# A nanobody against a helical face of GTP cyclohydrolase

A protein surface that mixes charged and greasy side chains sets a binder two tasks: to cover the apolar patches, and to compensate the polar groups for the water they lose. This site on a bacterial GTP cyclohydrolase is such a surface, mostly helical and flanked by arginines. The binder is a nanobody. All structures and binding effects here are computed, not measured, and may be mistaken.

Target sequence: MFLVLTTYAKGMEEVDKFLPAHSAFLDKYYAQKKIIFSGRRNPRVGGAILFRVETEDEVKAILAEDPFRVNGITECEYYEIIPTKYDEEFAGFLPSRRRTLAVRKGGA

Starting nanobody: EVQLQASGGGLVQAGGSLRLSCAASRSLSDIYYMGWYRQAPGKQRELVASIFDDGTINYPDSVKGRFAISRDNAENTVYLQMNSLKPEDTAVYYCNTIAFGSGTFWGQGTQVTVSS

The two are predicted to dock like this:
């Protein structure tokens, strides 16, 4: 699993100019089940994207299509996350092998 | 699906005013971003106003002080008040919304023509 933190390298006018195209790019990869969530950071300095993919190379290939990357709007930091604890409702987002091995939330 | 109905375009003399409306088919509480864009023939589409669910608003310098974006949650409508119009404001104006979750929607364009 990969968490990408993005930081805006340009002003908000440039960000908002490409925001609809960036959102359509995210919609494409949500449809392919490769993005789990994405969000605006508060304060508005960038965003976060959690990818359901196995390699950093795949993350970089996906982000090469991002209008924010294409137009120099964002700088990206890439973090591979290995989920070690999670709520049972999150288990369905794990890779198939990890879902099979997932520990259910214990009863009280 | 959000359906967007943009209206209020027309022909106006330089120095005049118009108000564009963009009516959404569902509650604006489901929408975190609303923007107005314009495109003149042979030009790239450009942002003219944006508003976020937290009330944050942005304008490019070309329209700042002349245009004002607002929303009316009761009517599910986003407005663009355009004052002190110039011939260079002539374009097709589009509204855009981005919903919480997955969803990016564009309205039909409305023509604004500013005569000198």
């Amino acid at each position: 699993m990969f968490l990408v933190l993005t930081t805006y390298a340009k002003g908000m006018e440039e960000v908002d100019k490409f925001l609809p195209a960036h959102s359509a790019f995210l919609d494409k990869y949500y449809a392919q089940k490769k993005i789990i969530f994405s969000g605006r950071r508060n304060p508005r300095v960038g965003g976060a994207i959690l990818f359901r993919v196995e390699t950093e190379d795949e993350v970089k290939a996906i982000l090469a299509e991002d209008p924010f990357r294409v137009n120099g709007i964002t700088e990206c930091e890439y973090y591979e996350i290995i989920p070690t604890k999670y709520d049972e409702e999150f288990a369905g987002f794990l890779p198939s092998r990890r879902r099979t091995l997932a520990v259910r939330k214990g009863g009280a | 699906e959000v359906q967007l109905q943009a209206s209020g375009g027309g022909l106006v003399q330089a120095g005049g005013s118009l108000r564009l409306s963009c009516a959404a088919s569902r509650s604006l509480s489901d929408i975190y971003y609303m923007g107005w864009y314009r495109q003149a023939p042979g030009k790239q589409r450009e942002l003219v106003a944006s508003i976020f669910d937290d009330g944050t608003i942005n304008y490019p310098d070309s329209v700042k002080g002349r245009f004002a974006i607002s929303r009316d949650n009761a009517e599910n409508t986003v407005y663009l008040q355009m004052n002190s119009l110039k011939p260079e404001d002539t374009a097709v104006y589009y509204c855009n919304t981005i919903a919480f979750g997955s969803g990016t929607f564009w309205g039909q364009g409305t023509q604004v023509t500013v005569s000198s």

Residues are numbered sequentially along each chain, not by an antibody scheme. Each step alters the incumbent, the best design so far.

## CDR3 and the helix

The first step is T104->S in CDR3. The threonine packs against target P20 and S23 and hydrogen-bonds to S23 and D27. The modelled interaction gets weaker. Serine only grazes these residues, and binder S102 and G103 lose their bonds to D27. Threonine's methyl group probably helps seat the loop.

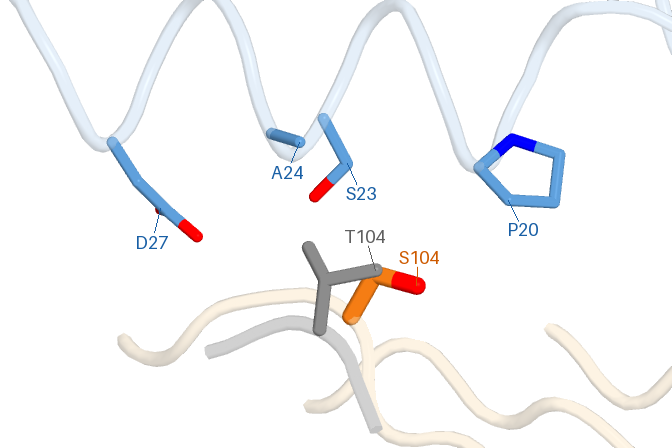
T104->S beside target P20, S23, A24 and D27, with the old side chain gray, the new one orange and the target's residues blue. The close-ups each come from a single predicted structure, whose polar contacts are dashed; a bond that most other predictions lack is treated as absent in the text.

Next, D53->L replaces a CDR2 residue salt-bridged to target R40, while I98->L alters a CDR3 contact with target L19 and S23. The predicted loss is large. No reliable pose emerges; the missing charge is a plausible cause, but the two effects are not separated.

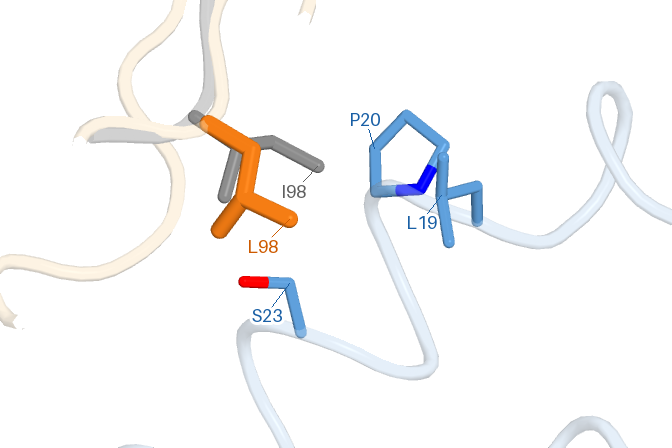
I98->L, overlaid on the earlier pose, with target L19, P20 and S23.

S102->R replaces a serine that hydrogen-bonds to target D27. The variant is superior by the score and becomes the incumbent. Arginine rests against target Y30, suggesting that its length reaches aromatic surface that serine cannot.

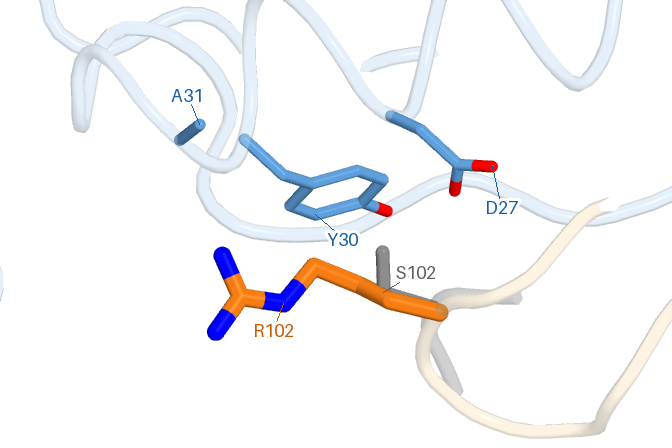
S102->R near target D27, Y30 and A31.

## CDR2 and CDR3 along the site

N58->L and N96->D come together. N58 hydrogen-bonds to target D16, and N96 lies against target P20. The design is far inferior by the score, and its placement is uncertain. Losing a polar partner or putting charge against proline could each be costly.

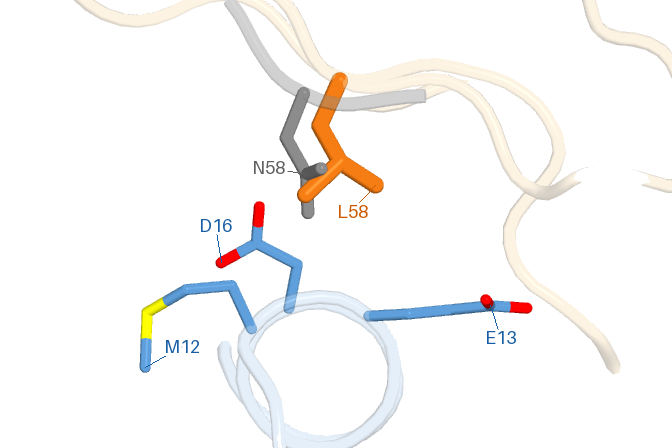
N58->L near target M12, E13 and D16.

In CDR2, S50->H changes another hydrogen-bond partner of target D16, and F52->D replaces a ring touching target L19, R40 and R44. A large predicted loss follows, with no dependable pose. Histidine may crowd D16, or aspartate may cover the site poorly.

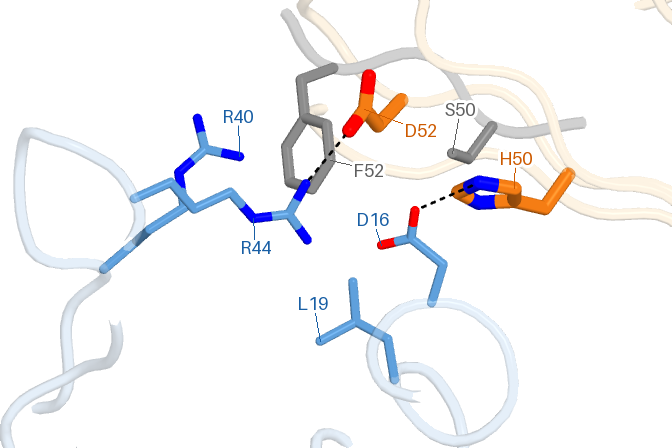
F52->D and S50->H with target D16, L19, R40 and R44.

R102->G removes the side chain resting on target Y30. The modelled interaction gets much weaker. Glycine merely brushes target D27, and binder Y37 loses touch with target K17. Lost packing and a looser loop may both contribute.

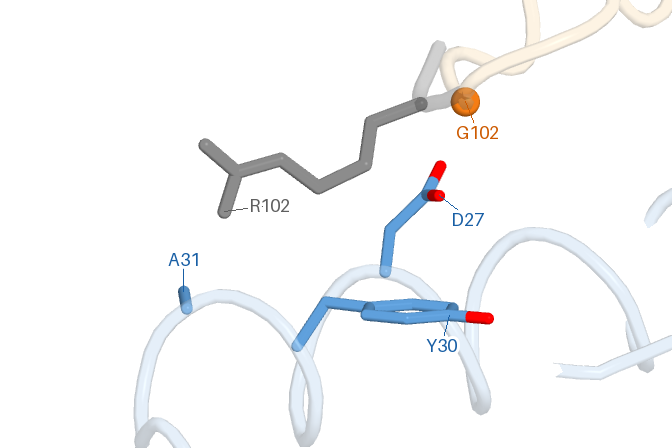
R102->G near target D27, Y30 and A31.

N58->A, made alone, deletes the amide bonded to target D16. The result is a large predicted loss, and the model cannot settle on a pose. That hydrogen bond appears to help anchor CDR2.

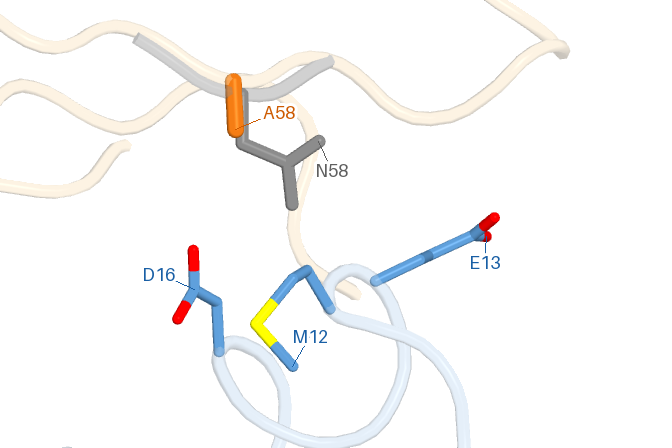
N58->A, overlaid on the earlier pose, with target M12, E13 and D16.

I98->V trims one carbon from the contact with target L19 and S23. By the score it is far inferior. Valine keeps S23 but not L19, and binder F52 loses target R40. The side chain seems too short to span this patch.

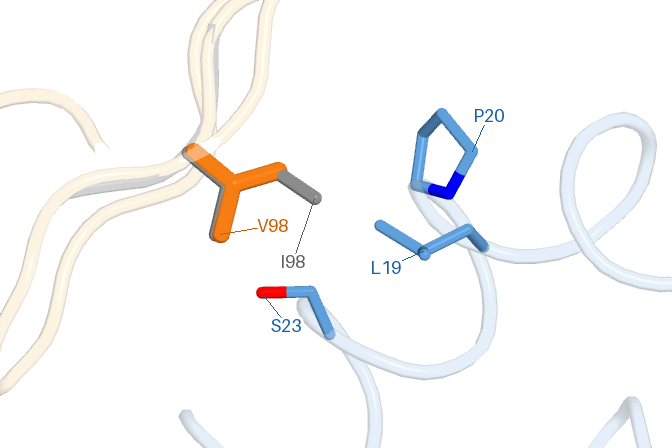
I98->V with target L19, P20 and S23.

The next step pairs F52->L with I98->L. The phenylalanine touches target L19, R40 and R44, and the isoleucine touches L19 and S23. The modelled interaction gets stronger, and both leucines are carried forward. L52 retains the arginines but gives up L19, L98 adds target P20, and binder Y33 now meets target D16. The pair probably fits better, though neither substitution can take sole credit. Since I98->L is tolerated here, D53->L becomes the likelier cause of the earlier loss.

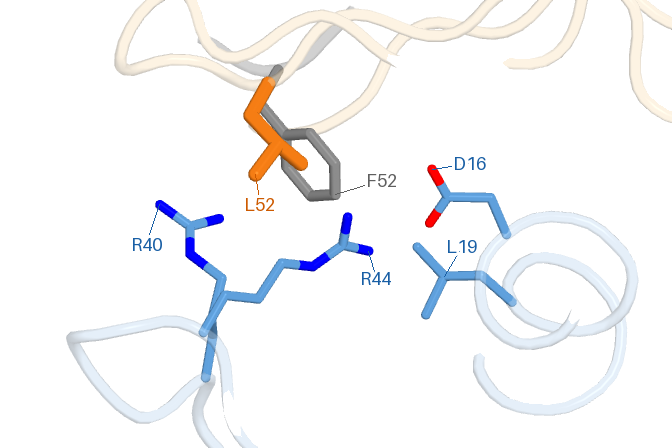
F52->L with target D16, L19, R40 and R44.

N58->Y replaces an amide that now packs on target M12 and bonds to its backbone as well as to D16. This brings a predicted loss. Tyrosine lies against target M12 and E13 but makes neither hydrogen bond, so extra packing apparently compensates only in part.

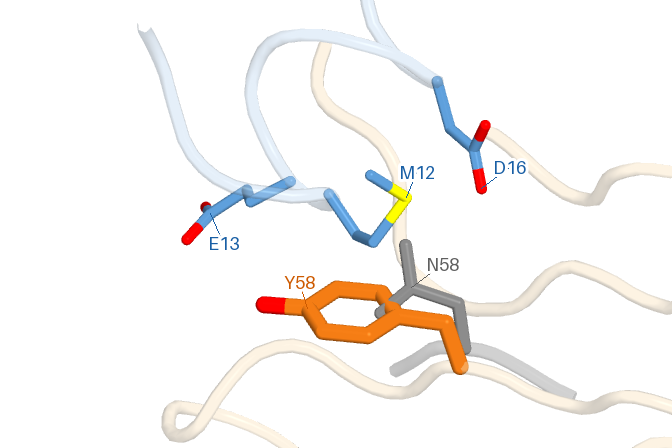
N58->Y with target M12, E13 and D16.

D53->S and N96->Y change the partners of target R40 and P20, respectively. The modelled interaction is much weaker. The pose shifts: serine finds no lasting contact, tyrosine stays on P20, and binder L52, L98 and G103 each lose a contact. Lost charge, added bulk or both could be responsible.

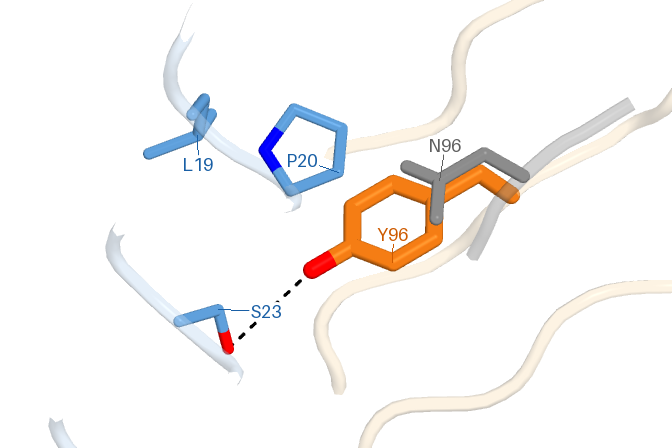
N96->Y near target L19, P20 and S23.

## The middle and far end of the helix

R102->E accompanies T104->S. Arginine covers target Y30, while threonine packs on target P20 and A24 and bonds to S23, D27 and the A24 backbone. The predicted loss is large. Both replacements scarcely reach the target, and binder G103 loses its bond to D27. Serine has already cost something alone, and glutamate may add repulsion from D27.

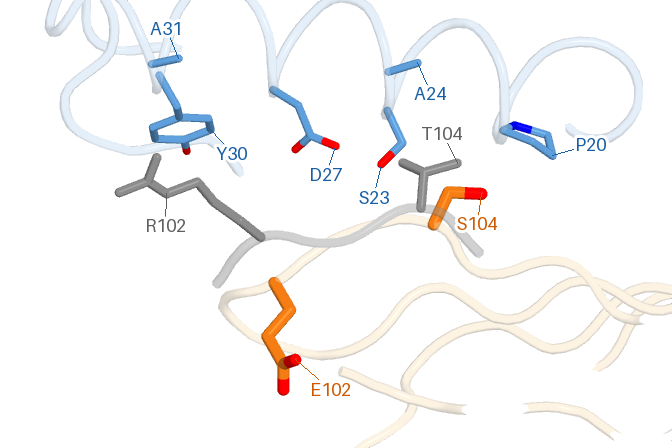
T104->S and R102->E with target P20, S23, A24, D27, Y30 and A31.

L98->D puts a charge where leucine covers target L19, P20 and S23. The variant proves far inferior by the score. Aspartate bonds to S23, but binder R102, G103 and T104 all lose contacts. One hydrogen bond probably cannot repay the lost packing and the cost of desolvating a carboxylate.

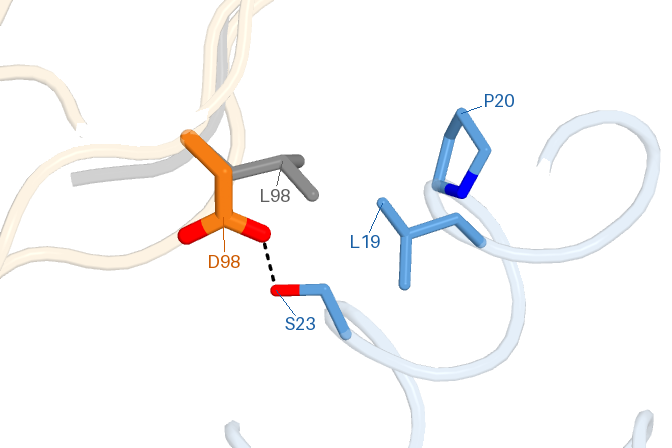
L98->D with target L19, P20 and S23.

## CDR1 and the contacts across the face

I31->F enlarges a binder CDR1 residue that has no persistent target contact. There is a predicted gain, and this design becomes the incumbent. Phenylalanine makes no lasting contact either, so the contacts do not explain the result.

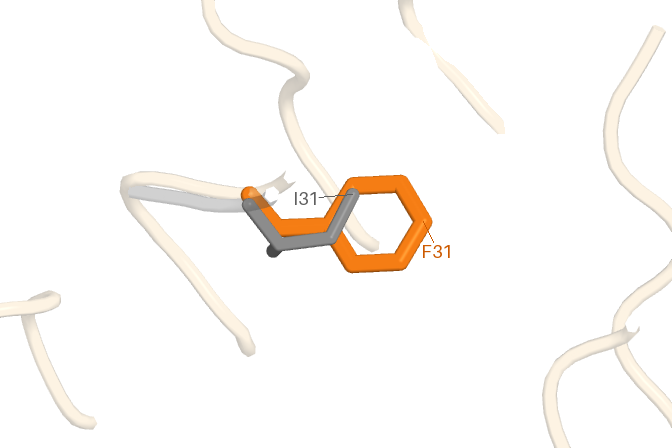
I31->F, with no target residue close enough to be drawn.

L98->N exchanges the leucine on target L19, P20 and S23 for a neutral amide. The modelled interaction weakens. Asparagine bonds to S23 without the packing, and binder T104 loses its bond to the target A24 backbone. The penalty is milder than with aspartate, consistent with polarity being unwelcome here and charge more so.

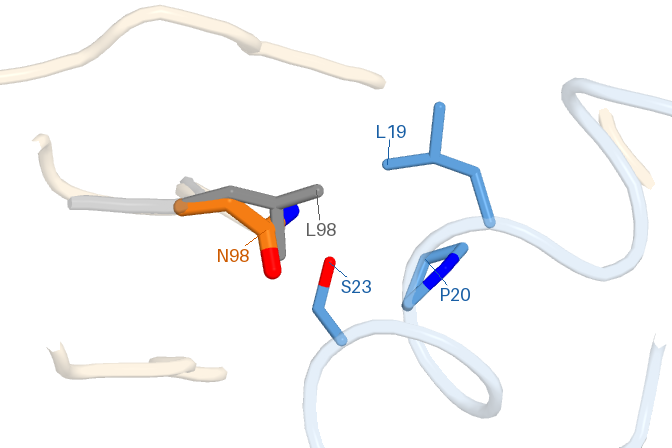
L98->N with target L19, P20 and S23.

S50->M replaces the hydroxyl bonded to target D16 with a long apolar chain. The predicted loss is large, and no trustworthy pose remains. Methionine cannot supply that bond and may not fit the space.

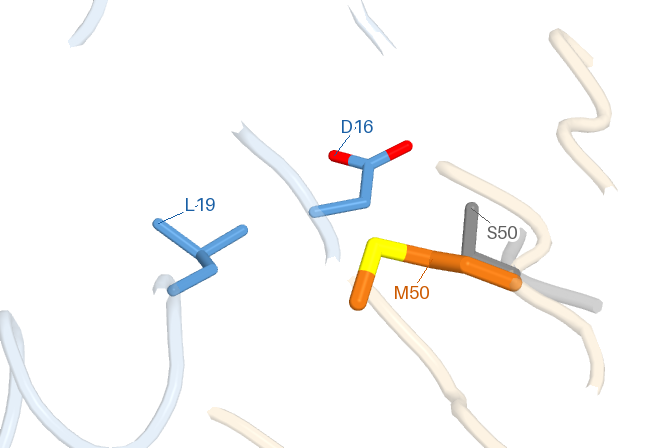
S50->M near target D16 and L19.

D53->Y substitutes an aromatic ring for the carboxylate paired with target R40. It is far inferior by the score and has no well-defined pose. Every variant lacking this aspartate fares poorly, which points to the salt bridge as an anchor.

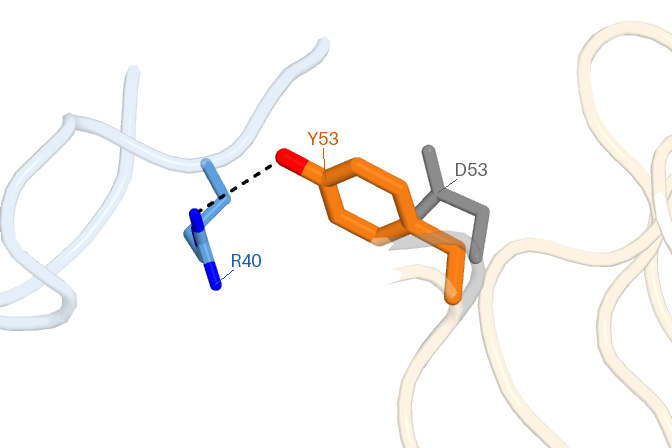
D53->Y near target R40.

G103->N adds a side chain to a glycine whose backbone bonds to target D27. The modelled interaction becomes much weaker. Asparagine holds no steady contact, and binder L98 loses target P20. The loop may need glycine's small size or backbone freedom.

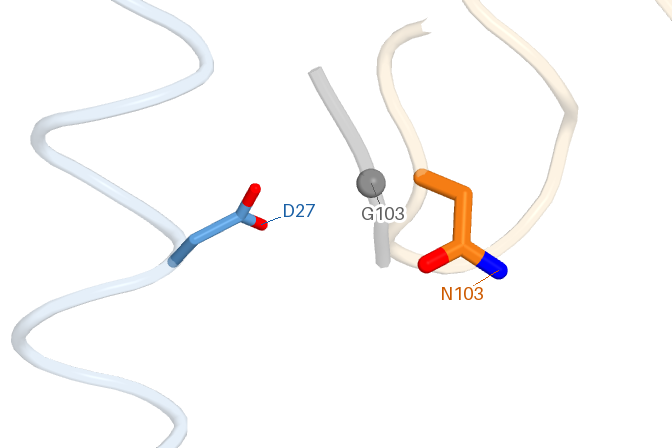
G103->N near target D27.

## What the site asks of a binder

The best design carries I31->F, F52->L, I98->L and S102->R. It is far superior to the start by the score, and its interface is predicted with confidence.

Final nanobody: EVQLQASGGGLVQAGGSLRLSCAASRSLSDFYYMGWYRQAPGKQRELVASILDDGTINYPDSVKGRFAISRDNAENTVYLQMNSLKPEDTAVYYCNTLAFGRGTFWGQGTQVTVSS

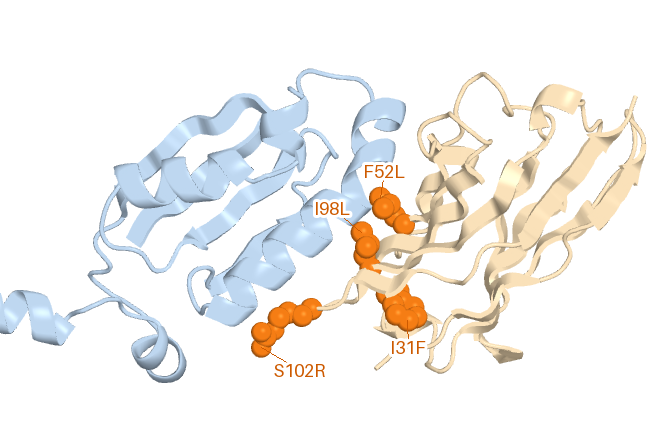
The final complex, with the target pale blue, the binder pale orange and side chains that differ from the start as orange spheres.

Around target D16, the predictions favor compact hydrogen-bonding side chains, serine at binder position 50 and asparagine at 58. At target R40 they favor aspartate at 53, with binder D54 supplying a second salt bridge and L52 packing against R40 and R44.

The target's L19 and P20 patch is best covered by a sufficiently long aliphatic residue at 98, here leucine, adopted together with L52. Binder Y33, Y37, N96 and W106 also touch this patch. Farther along the helix, the predictions favor G103 and T104 for bonding to target D27, and R102 for reaching target Y30. Phenylalanine at binder position 31 is favored without an evident interface role.

The changes to avoid, by these predictions, are stripping polar partners from target D16 or R40, shortening position 98 or making it polar, trimming 102 or 104, and enlarging 103.